User: The target is a Cro/C1-type HTH DNA-binding domain-containing protein from Filimonas.

Target sequence: MSAGKAKADRGGRNRQKLSYLKAEFEAERITSWNQVFAFYAVSTIAVDLGIHFHTFQKKVKNNRLFTLDELIRFAENINVDHRIIISFATDQVGVKRKEL

Starting antibody Fv, with VH and VL each numbered sequentially: VH: DVQLVESGGGLVQPGGSLRLSCTVSGISLSLQGMTWVRQAPGKGLEYIGYINRVGIAYYADSVKGRFTISKDTSKNTVYLQMNSLRAEDTAVYYCARILGTPDDIDLWGQGTLVTVSS VL: DIQMTQSPSTLSASVGDRVTITCQSSQNVHLGRYLSWYQQKPGKAPKLLIYWASNLQSGVPSRFSGSGSGTEFTLTISSLQPDDFATYYCAGVYIGPFITFGQGTKLEIK

Advisor: All structures and effects described here come from prediction rather than measurement, and real binding may differ.

User: What does VH R53Y/D103W with VL I95A do?

Advisor: It comes out behind the starting design in the prediction. VH R53, in CDR-H2, forms salt bridges with target E28 and D91 and a hydrogen bond to S87. Tyrosine lacks the charge for those bridges, making it a plausible culprit. However, VH D103 also gives up its bridge to target R29, VL I95 is trimmed beside target A23, and the new complex is too uncertain to separate these effects.

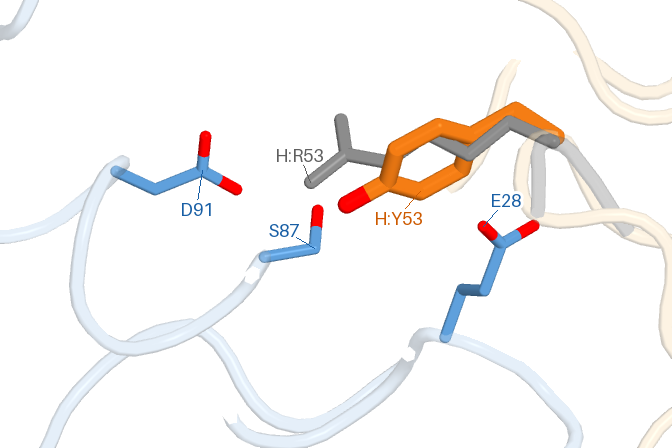
VH R53Y is overlaid on the earlier pose near target E28, S87 and D91, with the old side chain gray, the new one orange and target residues blue. The close-ups each come from a single predicted structure, whose polar contacts are dashed; the discussion ignores those that don't recur across predictions.

User: How about VH N52F/Y58N with VL Y34K?

Advisor: This design is expected to be a weaker binder. In the starting design, VH N52 rests against target E28, VH Y58 against E26 and VL Y34 against R29. No reliable arrangement emerges after the edits, but losing both tyrosine rings could remove useful surface, and the lysine could be repelled by R29.

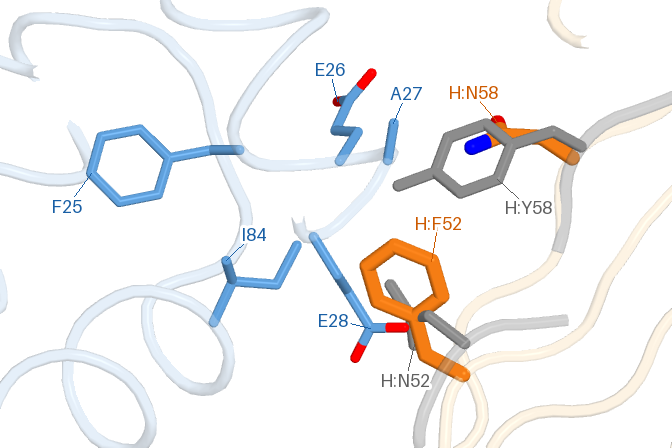
VH N52F/Y58N is overlaid on the earlier pose near target E26, E28 and I84.

User: And VH I56V with VL Y94F/P97N?

Advisor: The prediction puts it behind. VH I56 nestles against target D81, R83 and I84, where the shorter valine may fit less snugly. In CDR-L3, VL P97 touches target A27, while VL Y94 has no consistent contact. Replacing the proline could loosen that loop, though the new binding mode is unresolved.

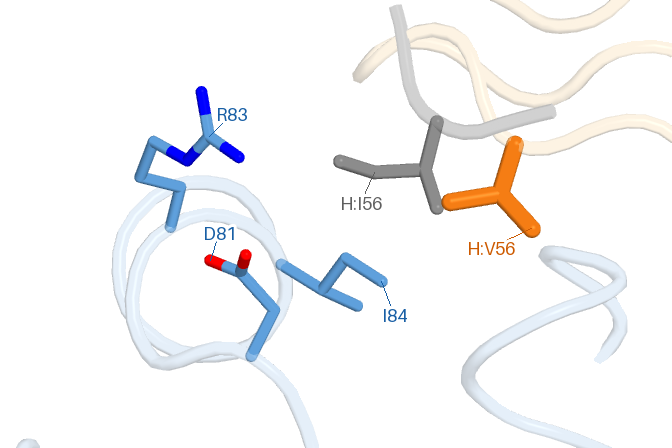
VH I56V is shown with target D81, R83 and I84.

User: What happens with VH I56Y and VL V93T/G96R?

Advisor: A weaker binder is expected. Tyrosine may be too bulky for the spot VH I56 fills beside target I84. VL V93 only grazes target R29, but VL G96 hydrogen-bonds to it through the backbone, so an arginine there could bring two positive charges together. Without a dependable structure, both explanations are tentative.

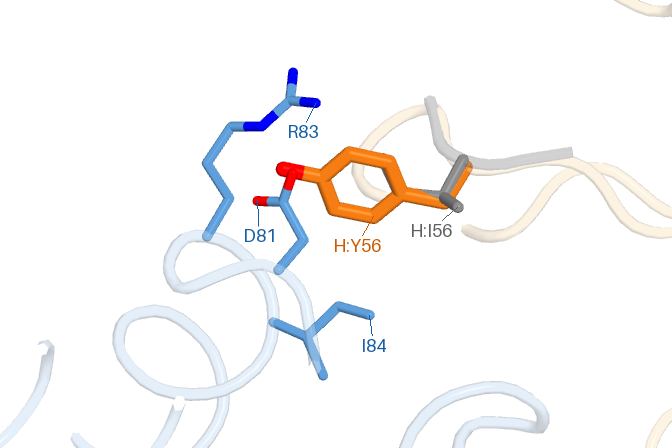
VH I56Y is overlaid on the earlier pose near target D81, R83 and I84.

User: What about VH Y50R/V54A with VL I95H?

Advisor: It falls behind in the prediction, with its placement uncertain. VH Y50 hydrogen-bonds to target E28, and although arginine complements that charge, it may not reproduce the geometry. The other edits alter nonpolar contacts, those of VH V54 with target R83 and VL I95 with target A23.

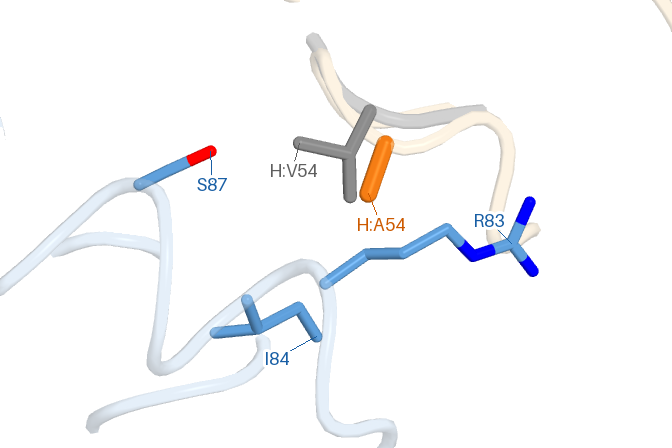
VH V54A is shown with target R83, I84 and S87.

User: How does VH V54K with VL V93D/P97W fare?

Advisor: It is expected to bind more weakly. The lysine replaces a valine lying against target R83, which risks repulsion, and tryptophan adds considerable bulk where VL P97 meets target A27. An aspartate at VL 93 could attract target R29, but no trustworthy structure shows whether it does.

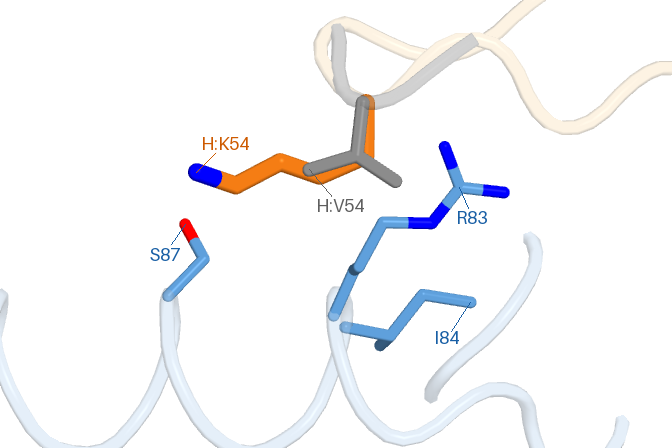
VH V54K is overlaid on the earlier pose near target R83, I84 and S87.

User: What is the effect of VH G33N/Y58R/D103S?

Advisor: The design comes out behind in the prediction. VH G33, in CDR-H1, just brushes target E28 and may have little room for a side chain. The edits also remove the VH Y58 ring from target E26 and the VH D103 charge from target R29. The model cannot place this variant reliably, so the cause stays open.

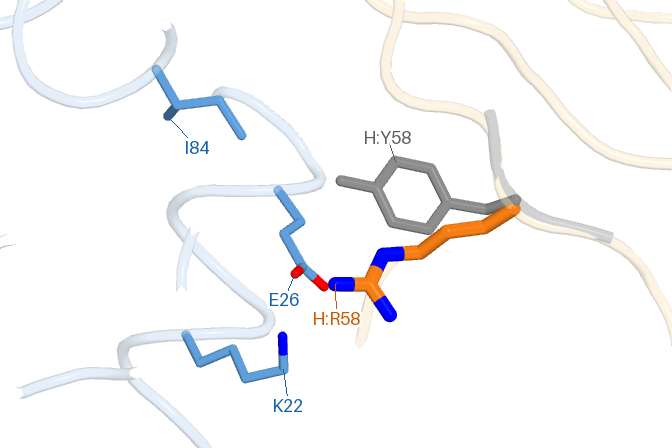
VH Y58R is overlaid on the earlier pose near target K22, E26 and I84.

User: And VH N52D/D103M with VL Y94Q?

Advisor: Predicted binding is weaker, and the docking is unclear. VH N52D keeps nearly the same shape but puts a negative charge where asparagine meets target E28, a likely mismatch. Methionine cannot form the VH D103 salt bridge to target R29, and any effect of changing VL Y94 may be indirect.

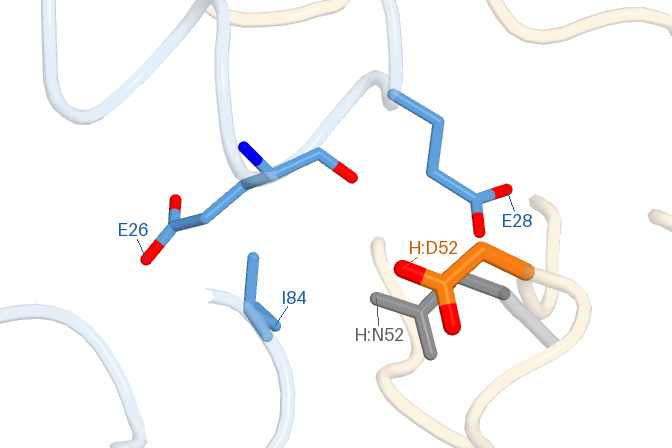
VH N52D is overlaid on the earlier pose near target E26, E28 and I84.

User: What comes of VH R53Q/Y58T with VL H30F?

Advisor: It trails the starting design in the prediction. Glutamine can hydrogen-bond but cannot replace the VH R53 salt bridges to target E28 and D91. Threonine offers target E26 less surface than VH Y58, and phenylalanine cannot make the VL H30 hydrogen bond to target E24. Any of these could contribute, as the new contacts are undetermined.

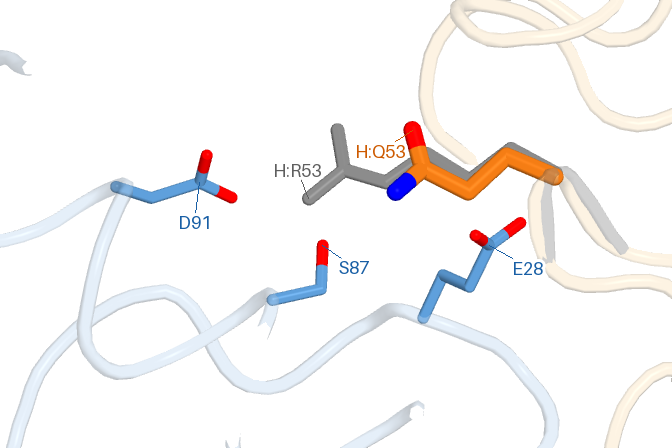
VH R53Q is overlaid on the earlier pose near target E28, S87 and D91.

User: How about VH V54F with VL H30E/Y34Q?

Advisor: This is expected to be a weaker binder, with no settled arrangement. In CDR-L1, VL H30 and Y34 both lie against target R29, and H30 also bonds to target E24. Glutamate might repel E24, while glutamine lacks a flat ring to set against R29. VH V54F may also crowd target R83.

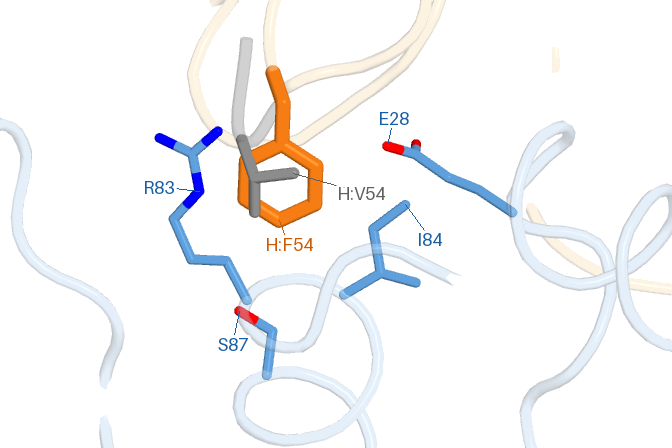
VH V54F is shown with target E28, R83, I84 and S87.

User: What does VH N52S with VL Y94L/G96S do?

Advisor: It lands behind in the prediction. Serine shortens VH N52 beside target E28. The VL G96 hydrogen bond to target R29 uses the backbone, so serine could in principle keep it, but the loop may need glycine's flexibility or the neighboring VL Y94 ring. The structure is too doubtful to tell.

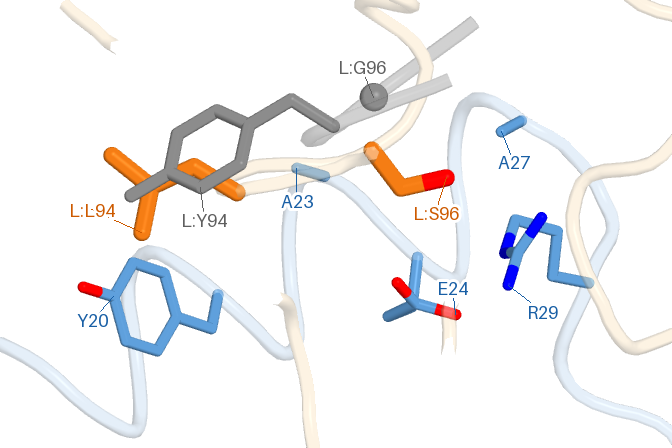
VL Y94L/G96S is shown with target Y20, A23, E24, A27 and R29.

User: And VH D103N/I105P with VL V93E?

Advisor: It comes out far ahead in the prediction and becomes the current lead. Target R29 changes partners: the bridge from VH D103 disappears, and VL E93 forms one where valine made only glancing contact, despite sitting near the like-charged target E24. Neither VH N103 nor P105 consistently touches the target.

Elsewhere, VL H30 and L31 gain contact with target Y20, VL P97 moves from target A27 to E26, and VL G96 loses its bond to R29. The new bridge and Y20 packing plausibly explain the gain, but no edit is isolated. The VH D103 bridge is evidently dispensable in this combination.

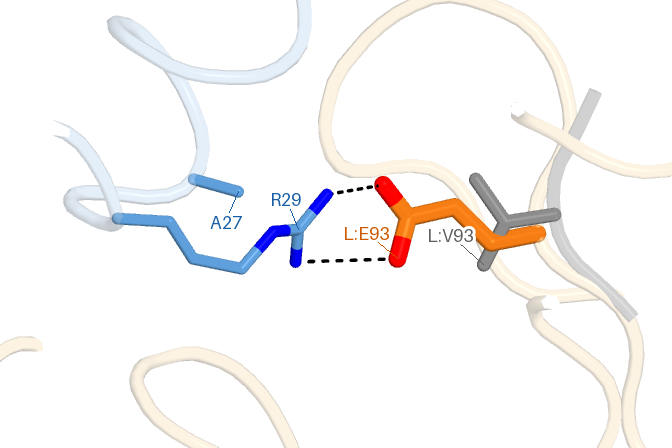
VL V93E is shown near target A27 and R29, with the old binder overlaid on the new pose.

User: What about VH Q32R/N52S with VL Q57A?

Advisor: It is about level with the current lead in the prediction, so these edits are not kept. VH 32 only skims target E28 as either glutamine or arginine, and VL 57 stays out of contact. VH S52 touches E28 less than asparagine does, while VL E93 no longer sits close to target E24. Serine thus appears tolerable at VH 52 here.

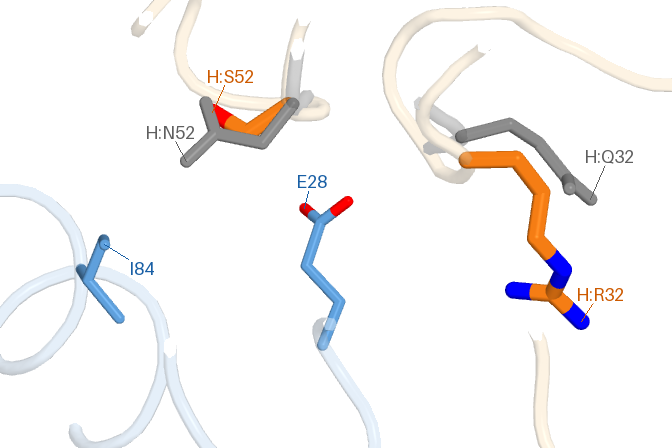
VH Q32R/N52S is shown with target E28 and I84.

User: How does VH Q32E/G33K/Y50A fare?

Advisor: A much weaker binder than the current lead is expected. All these positions border target E28. Alanine removes the VH Y50 hydrogen bond, glutamate brings a like charge, and lysine may not fit in place of VH G33. Disruption around E28 is a reasonable inference, though no reliable complex confirms it.

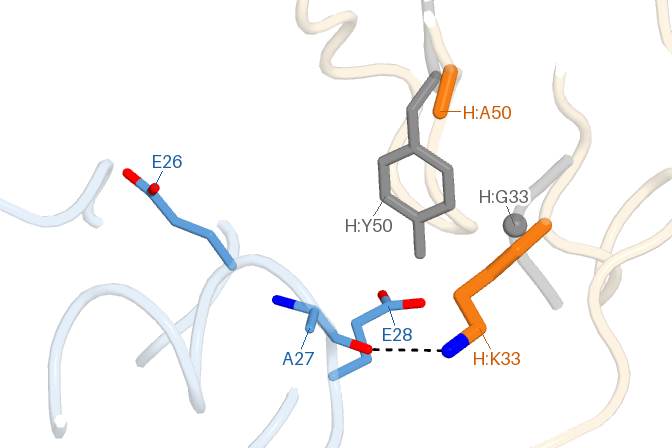
VH G33K/Y50A is shown with target E26, A27 and E28.

User: And VH G33K/R53H with VL Y34W?

Advisor: The prediction places it far behind, without a clear binding mode. Histidine is shorter than arginine and mostly neutral, so it probably cannot span target E28, S87 and D91 as VH R53 does. Tryptophan lacks the hydroxyl of VL Y34, which hydrogen-bonds to target R29 in the current lead. VH G33K may again cause crowding.

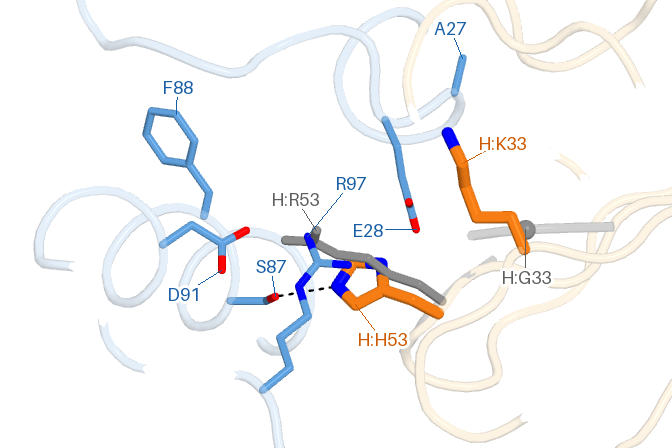
VH G33K/R53H is shown with target E28, S87, F88 and D91.

User: What happens with VH S30N/M34T and VL I95S?

Advisor: It is expected to be a stronger binder and takes over as the current lead. VH S30 grazes target R97, whereas the asparagine makes no lasting contact, and VH 34 stays off the target throughout. VL S95 lightly touches target A23, which isoleucine no longer reliably reaches in the previous lead. These small differences do not explain the gain, which might reflect loop shape.

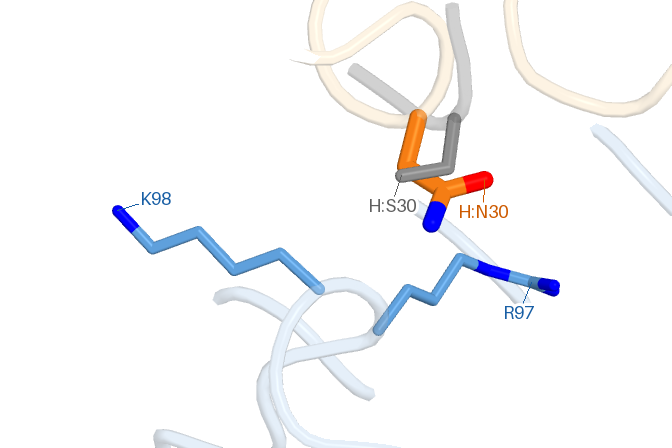
VH S30N is shown with target R97 and K98.

User: What about VH G33D with VL Y34F/G96T?

Advisor: It comes out far behind in the prediction. In the current lead, the VH G33 backbone hydrogen-bonds to target E28, so aspartate would add bulk and negative charge right beside an acid. VL Y34F keeps a ring for target R29 but drops the hydroxyl, and threonine could constrain VL 96 near target A23 and E26. The resulting contacts cannot be trusted enough to assign blame.

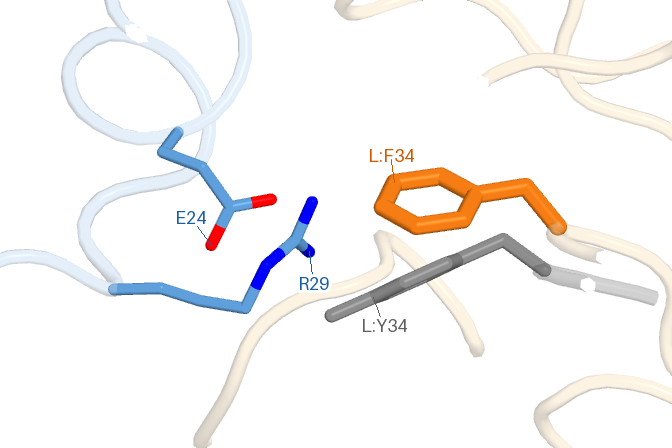
VL Y34F is overlaid on the earlier pose near target E24 and R29.

User: And VH Y58S/G100Y with VL E93Y?

Advisor: This design is expected to bind much more weakly. VL Y93 merely brushes target R29 where glutamate forms a salt bridge, VH S58 loses the contact with target E26, and VH Y100 gives up glycine's slight touch on R29.

The antibody also shifts, separating VH I56 from target R83 and VL L31 from target Y20. VL G96 regains its bond to R29 and VL P97 returns to target A27, apparently without compensating. This fits a useful role for VL E93, though the VH edits may matter too.

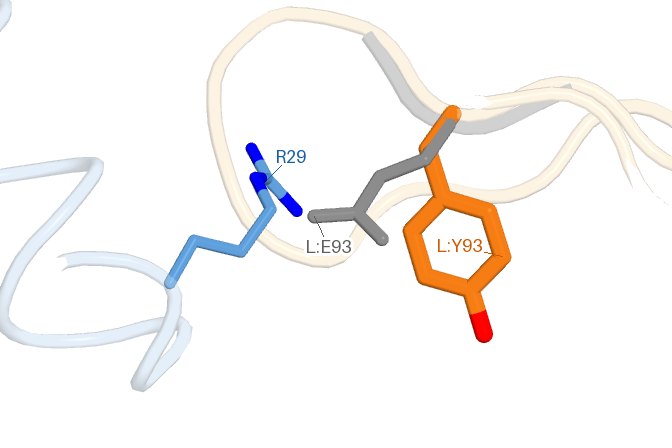
VL E93Y is shown near target R29, with the old binder overlaid on the new pose.

User: Which design is best overall?

Advisor: The current lead, carrying VH S30N/M34T/D103N/I105P and VL V93E/I95S. It comes out far ahead of the start in the prediction, with a confidently modelled interface.

Its sequence is: VH: DVQLVESGGGLVQPGGSLRLSCTVSGISLNLQGTTWVRQAPGKGLEYIGYINRVGIAYYADSVKGRFTISKDTSKNTVYLQMNSLRAEDTAVYYCARILGTPNDPDLWGQGTLVTVSS VL: DIQMTQSPSTLSASVGDRVTITCQSSQNVHLGRYLSWYQQKPGKAPKLLIYWASNLQSGVPSRFSGSGSGTEFTLTISSLQPDDFATYYCAGEYSGPFITFGQGTKLEIK

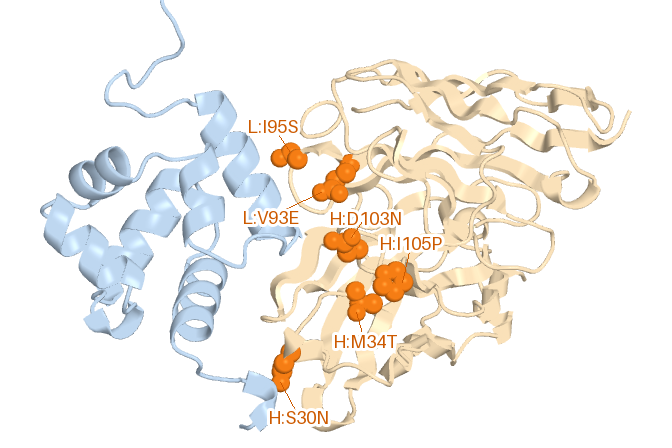
The whole final complex shows the target in pale blue, the binder in pale orange and side chains that differ from the start as orange spheres.

User: What does this target want from a binder?

Advisor: The predictions favor complementary partners for the target's loop residues E28 and R29. E28 takes hydrogen bonds from VH Y50 and the backbone of VH G33, with a small, neutral residue at VH 52 alongside. A long, positive side chain, VH R53, links it to target S87 and D91. R29 suits glutamate at VL 93, supported by the VL Y34 ring.

On the neighboring helices, the favored contacts are VH I56 against target R83 and I84, VH Y58 against E26, VL H30 and L31 against Y20, and a hydrogen bond from H30 to E24.

The predictions argue against adding side chains at VH G33 or VL G96, replacing VH R53 or I56, removing the interface tyrosines, or placing acids against target E28. Since every design changes several residues together, these preferences are inferences about individual positions.